The target was ribosome-binding factor A from Anaeromyxobacter.

Target sequence: MSKRTHRAGARPSRAQQAPLYPGDPDADATGHRQERLERILHDEIQTLIRDEAADPALEGVRLVSVHLSVDGGHARIGYVVEAPLSAERQVETASLAGLGRAAGFLRARLASLLDLKRLPKLSFTFVGVQDPGASSSGGAPWHE

Starting nanobody, numbered sequentially along the chain: EVQLVESGGGLVQAGGSLRLSCVASGIAFDRNFTAWYRQPPGNERDWVATIGDDTTYYADSVKGRFTVSRDNAKNTLYLQMNSLEPEDTATYYCWDFKHDIWGQGTLVTVSS

Modelled complex:
Amino acid sequence: MSKRTHRAGARPSRAQQAPLYPGDPDADATGHRQERLERILHDEIQTLIRDEAADPALEGVRLVSVHLSVDGGHARIGYVVEAPLSAERQVETASLAGLGRAAGFLRARLASLLDLKRLPKLSFTFVGVQDPGASSSGGAPWHE
Amino acid sequence: EVQLVESGGGLVQAGGSLRLSCVASGIAFDRNFTAWYRQPPGNERDWVATIGDDTTYYADSVKGRFTVSRDNAKNTLYLQMNSLEPEDTATYYCWDFKHDIWGQGTLVTVSS
Repeated sequence: MSKRTHRAGARPSRAQQAPLYPGDPDADATGHRQERLERILHDEIQTLIRDEAADPALEGVRLVSVHLSVDGGHARIGYVVEAPLSAERQVETASLAGLGRAAGFLRARLASLLDLKRLPKLSFTFVGVQDPGASSSGGAPWHE
Repeated sequence: EVQLVESGGGLVQAGGSLRLSCVASGIAFDRNFTAWYRQPPGNERDWVATIGDDTTYYADSVKGRFTVSRDNAKNTLYLQMNSLEPEDTATYYCWDFKHDIWGQGTLVTVSS
């Protein structure tokens, strides 16, 4: 099971306190509202994968982008896997299969956490591997 | 309406270098993930490198030899390929995450 301690109070069950629906009347806000919902989905899904999904195939999965369709019915989710580069093909295969198995769980939990009229279908796209030994926290590893 | 166009491919000897470009029209590369893939003759398309706003990711086979970069003002994605090997022979494709679109590809041939 994940070694993460459960953080109290970090996630309101009603993320609608952020402006989540298209059509909010802010003058240039259509793109900003969609970006805000994408960020909320990103954070919620990442937390569910980290804290509640027990599947070892999801270890190291880190979401890097969420893109909602215009009608809000589909979310394309880009992710990387933190793993040794030598394991690239193994983790690509395992993570795609694991996320496929988890999709129903993720949607059910999102429906419980978010009061959305219609929850988007989720699709996941592998976009790379990042070796944890090459962590960016130790400096600026790759800016060029 | 959205188009990616790769260029810079060609014939090069092993140990040589090439720089590929991918120019986007109809979309912006900033706040997006873009990537290079390659398809060796007779094989499946393989991931090469990905760049987002502040991060890059590389396949094991190209790490240390290839550098992905992006000029958002020119809406152009680059792949600098150094120390080329015959196994790098492939058609190289540019890919855009947000729109799930591909360029037409540019052929790189590395002779021994």

All structures and binding outcomes described here were computed, and none was measured.

## Round 1: p.Lys98Arg

In the starting design, which served as the baseline, Lys98 in the binder's CDR3 lay against target His67. Given p.Lys98Arg, the variant was expected to fall short of the baseline in binding. No reliable binding geometry emerged, and the swap was dropped. Since arginine preserved the positive charge, charge alone seemed insufficient here.

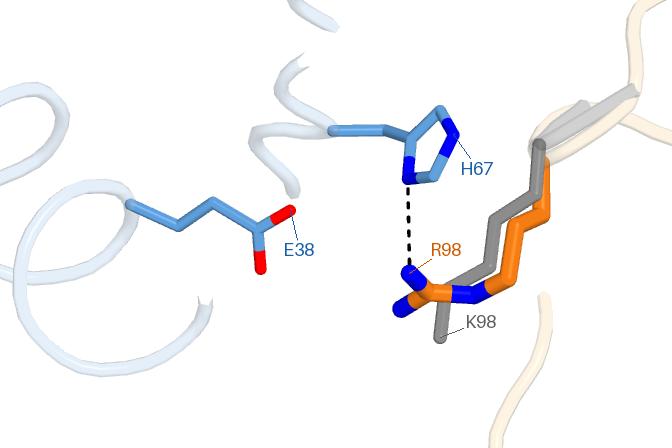
The p.Lys98Arg swap, with the old side chain in gray, the new one in orange, and target Glu38 and His67 in blue. The close-ups each come from a single predicted structure, whose polar contacts are dashed; the discussion ignores those that don't recur across predictions.

## Round 2: p.Gly52His

Binder Gly52, in CDR2, had no consistent contact with the target. With p.Gly52His, the binder was predicted to hold the target less firmly than the baseline. Its placement became uncertain, and glycine was retained. An imidazole ring may have crowded the loop or restricted its backbone.

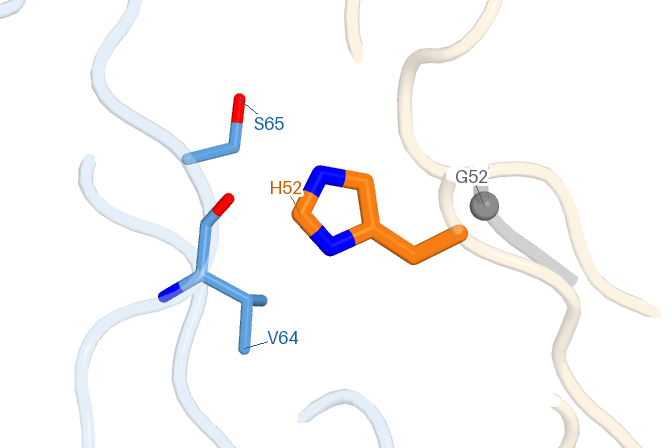
The p.Gly52His variant laid onto the earlier pose, beside target Val64 and Ser65.

## Round 3: p.Thr55Arg

This swap put a long, cationic side chain in place of CDR2 Thr55, which lacked a steady partner on the target. The p.Thr55Arg variant looked, in prediction, like a worse binder than the baseline and was set aside. It had no dependable pose, so contacts could not explain the loss.

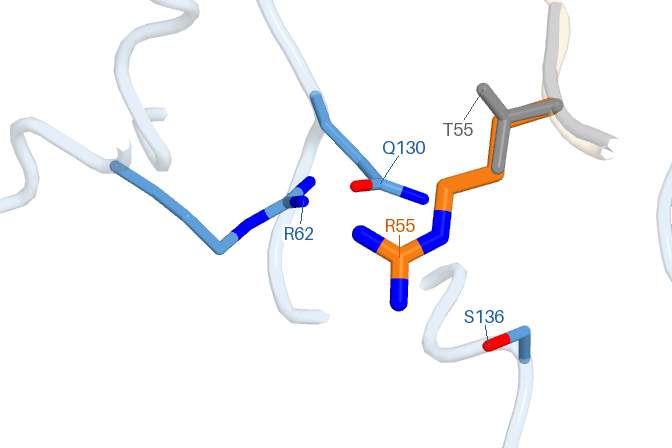
The p.Thr55Arg variant superposed on the earlier pose, with target Arg62, Gln130 and Ser136.

## Round 4: p.Tyr57Leu

Binder Tyr57, in CDR2, rested against Val80 on a target strand and Gln130 on a target loop. With p.Tyr57Leu installed, the nanobody was predicted to be a roughly equivalent binder, and the baseline kept tyrosine. The pose shifted, with leucine maintaining both contacts and also reaching target Gly128. Nonpolar packing could apparently stand in for the aromatic ring and its hydroxyl.

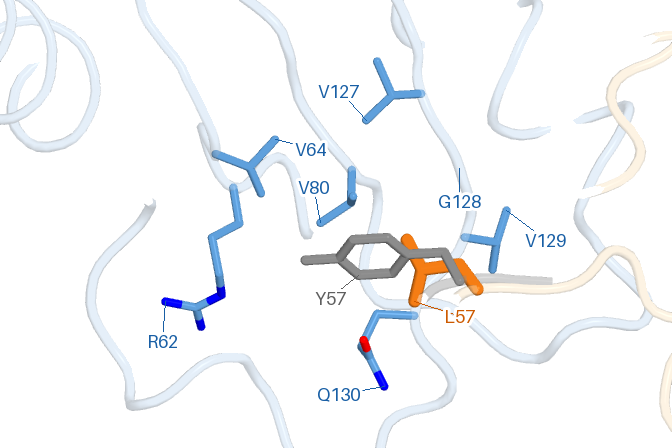
The p.Tyr57Leu swap among target residues including Val80, Gly128 and Gln130.

## Round 5: p.Tyr57Val

The same tyrosine, with its contacts to target Val80 and Gln130, was next exchanged for valine. The prediction for p.Tyr57Val was reduced binding relative to the baseline, and it was not adopted. The complex could not be modelled with confidence. Valine, shorter than leucine and branched nearer the backbone, may have been unable to reach the same surface.

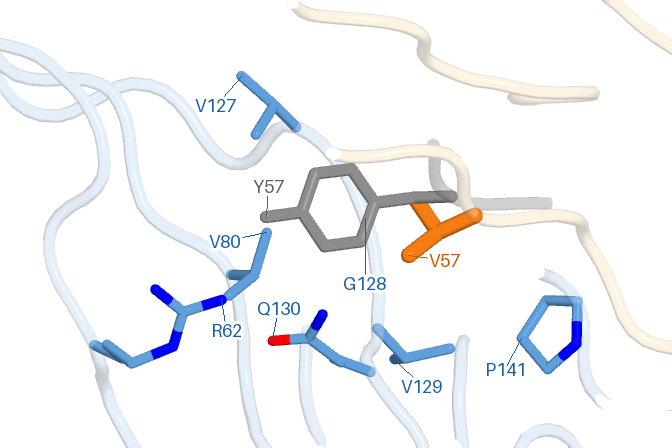
The p.Tyr57Val swap, with target residues including Val80, Val127 and Gln130.

## Round 6: p.Tyr57Arg

Arginine introduced a charge where binder Tyr57 had met target Val80 and Gln130. Given p.Tyr57Arg, binding was expected to fall below that of the baseline. No convincing pose was obtained, and tyrosine stayed. Arginine had ample length, but burying its charge beside a valine would probably have been costly.

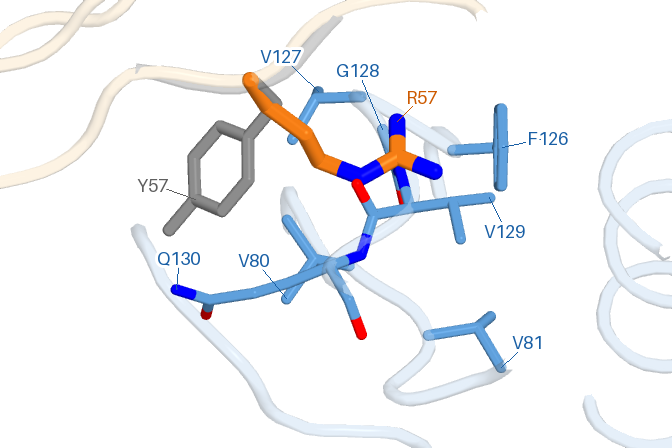
The p.Tyr57Arg variant laid onto the earlier pose, near target Val80, Val81 and Phe126 through Gln130.

## Round 7: p.Phe33Gly

Binder Phe33, in CDR1, covered the target strand residues Val64 and Ser65. With p.Phe33Gly, the modelled binder held the target less firmly than the baseline. Its orientation was unresolved, and the swap was discarded. Removing the side chain plausibly left a gap over the strand and made the loop more flexible.

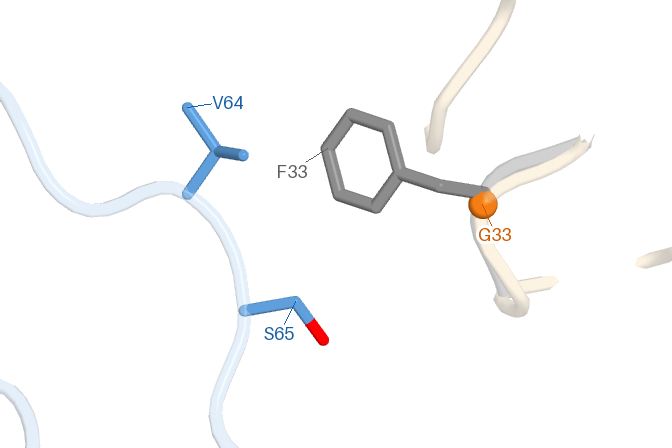
The p.Phe33Gly variant overlaid on the earlier pose, with target Val64 and Ser65.

## Round 8: p.Thr56Asp

Thr56 in CDR2 made no persistent target contact. The p.Thr56Asp variant appeared to be a poorer binder than the baseline in the prediction, so threonine was kept. There were no trustworthy new contacts to explain this, although an added carboxylate so close to binder Asp53 and Asp54 could have strained the loop through repulsion.

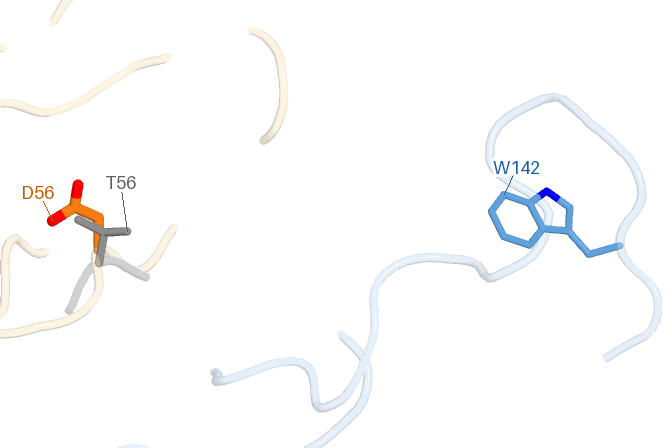
The p.Thr56Asp swap, shown with target Trp142.

## Round 9: p.Lys98Gln

Glutamine placed a neutral, polar group where binder Lys98 had touched target His67. With p.Lys98Gln installed, the nanobody was expected to prove inferior to the baseline. Its binding mode was uncertain, and lysine remained. Together with the arginine result, this suggested that a polar side chain could not readily reproduce lysine's fit.

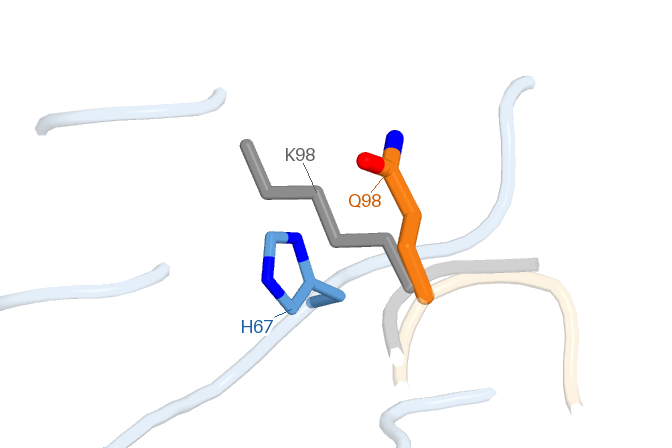
The p.Lys98Gln swap beside target His67.

## Round 10: p.Tyr58Phe

This swap removed the hydroxyl from CDR2 Tyr58, which only grazed target Leu85 and Val129. For p.Tyr58Phe, the computed result was weaker binding, leaving the baseline unchanged. No well-defined complex emerged. The hydroxyl may have supported the local structure, but such marginal contacts did not account for the outcome.

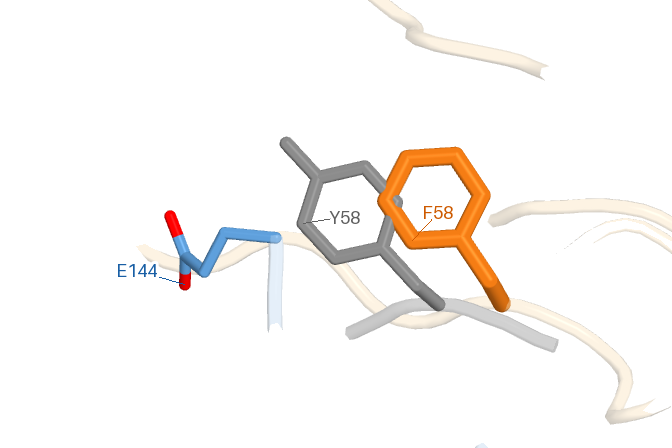
The p.Tyr58Phe swap, shown with target Glu144.

## Round 11: p.Tyr57Trp

Tryptophan enlarged the aromatic side chain at binder position 57, which had contacted target Val80 and Gln130. Given p.Tyr57Trp, the variant was expected to trail the baseline and was not carried forward. It could not be placed reliably, perhaps because the indole was too bulky. Taken together, the swaps here suggested a preference for an uncharged side chain larger than valine but smaller than tryptophan.

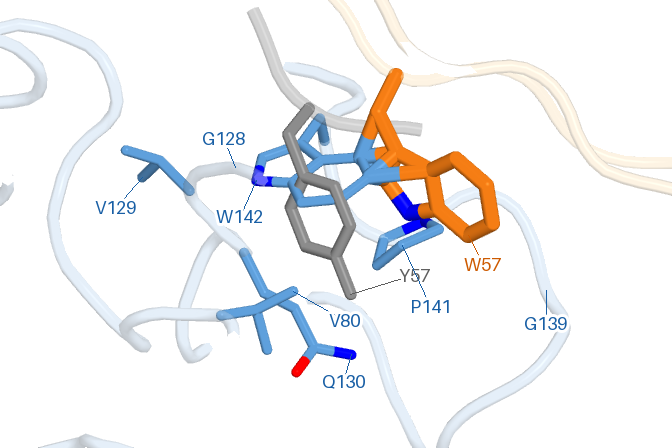
The p.Tyr57Trp swap among target residues including Val80, Gln130 and Trp142.

## Round 12: p.Lys98Leu

Binder Lys98, the partner of target His67, was replaced with a purely nonpolar residue. With p.Lys98Leu, the binder's predicted hold on the target was looser than the baseline's. The pose was again doubtful, and lysine was retained. Since arginine, glutamine and leucine had all fallen short, the site may have depended on both lysine's slender chain and its terminal amine.

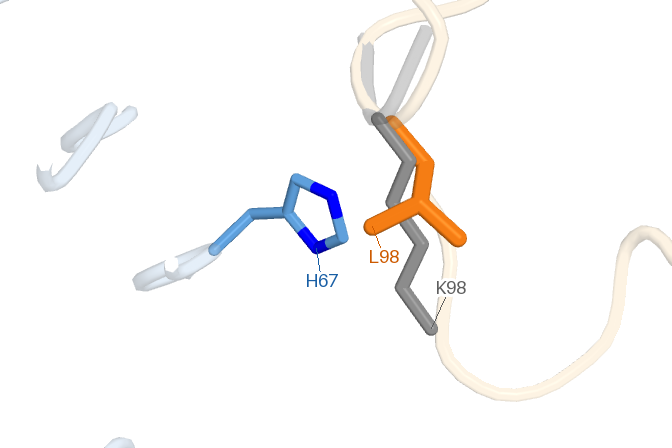
The p.Lys98Leu variant superposed on the earlier pose, beside target His67.

## Round 13: p.Asp54Ser

Asp54 in CDR2 made only a glancing contact with target Trp142. As modelled, the p.Asp54Ser variant looked like a worse binder than the baseline and was dropped. It yielded no secure pose from which to read a cause. Aspartate often stabilizes tight turns, and such an internal role was one possibility.

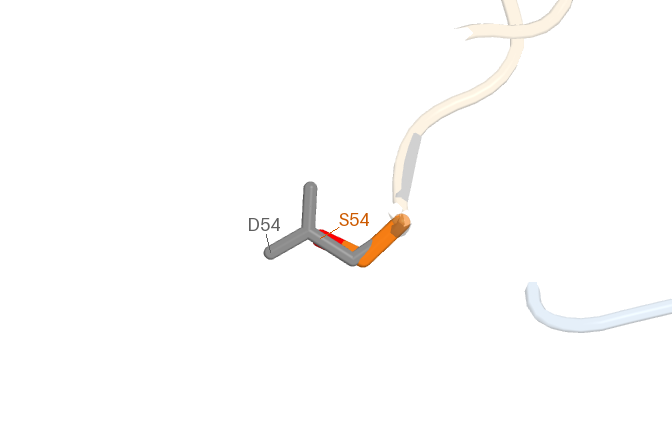
The p.Asp54Ser variant laid onto the earlier pose, with no target residue close enough to be drawn.

## Round 14: p.Arg31Asn

Arg31 in CDR1, which had no stable target contact, was exchanged for a shorter, neutral residue. With p.Arg31Asn installed, the nanobody was predicted to be a far superior binder, and it became the new baseline. Asn31 had no stable target contact either, so direct interactions did not explain the large gain. The swap may have favored a suitable CDR1 conformation or removed an unfavorable positive charge.

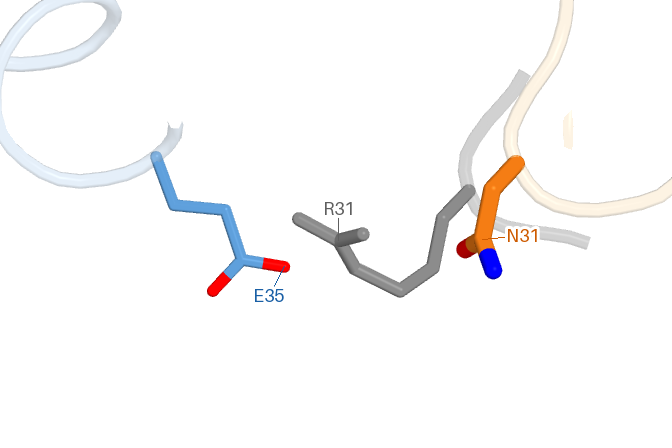
The p.Arg31Asn swap, shown with target Glu35.

## Round 15: p.Phe33Leu

On the baseline carrying Asn31, leucine replaced binder Phe33, which had lain against target Val64 and Ser65. The prediction for p.Phe33Leu was enhanced binding, and the swap was kept. The pose shifted so that Leu33 met target Ser65 and Val127, while binder Trp47 lost a contact with target Phe126. Considered alongside the earlier glycine result, this suggested that the position needed nonpolar bulk, with leucine allowing a better fit than the rigid ring.

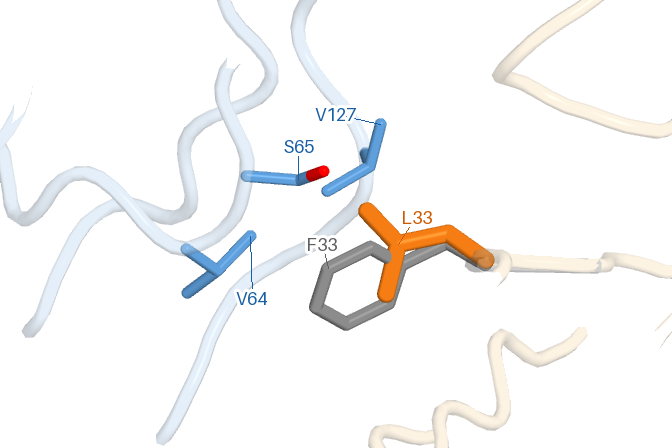
The p.Phe33Leu swap, with the old binder laid onto the new pose beside target Val64, Ser65 and Val127.

## The resulting design

The best design carried p.Arg31Asn + p.Phe33Leu. It was predicted to bind far better than the starting nanobody, and its interface was modelled with confidence.

Final sequence: EVQLVESGGGLVQAGGSLRLSCVASGIAFDNNLTAWYRQPPGNERDWVATIGDDTTYYADSVKGRFTVSRDNAKNTLYLQMNSLEPEDTATYYCWDFKHDIWGQGTLVTVSS

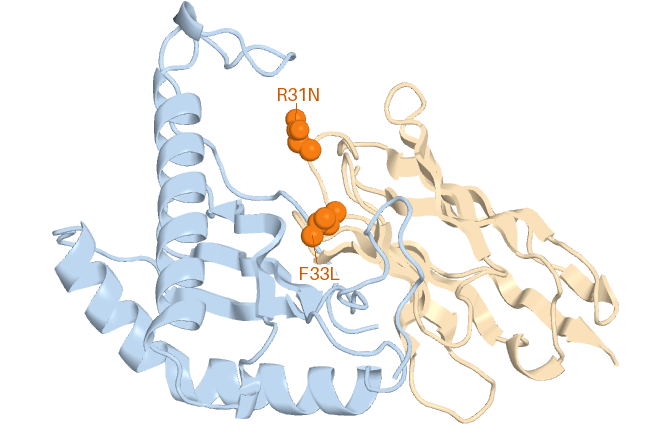
The whole final complex, with the target in pale blue, the binder in pale orange, and the side chains from p.Arg31Asn + p.Phe33Leu as orange spheres.

The predictions favored a binder that covered the target's strands and adjoining loop with nonpolar and aromatic side chains. Target Val127 was central, contacted by binder Leu33, Trp47, Trp95 and Thr50, the last also hydrogen-bonding to its backbone. Binder Phe97 lay across target Ser65, Arg76, Ile77, Gly78 and Thr125, with a backbone hydrogen bond to Arg76. Acidic binder residues supplied salt bridges, Glu44 and Asp46 to target Arg89 and Asp100 to target Arg76, while Asp60 rested against target Leu85. Apart from position 33, these sites were not varied, so their roles were inferred from structure alone.

Among the binder positions tested, the predictions favored asparagine over arginine at 31, leucine at 33, tyrosine or leucine at 57, and lysine at 98. They disfavored glycine at 33, valine, arginine or tryptophan at 57, and arginine, glutamine or leucine at 98. They also favored retaining Gly52, Asp54, Thr55, Thr56 and Tyr58 in CDR2, where each swap tried on the starting design lowered predicted binding even though the original residue had little or no contact with the target.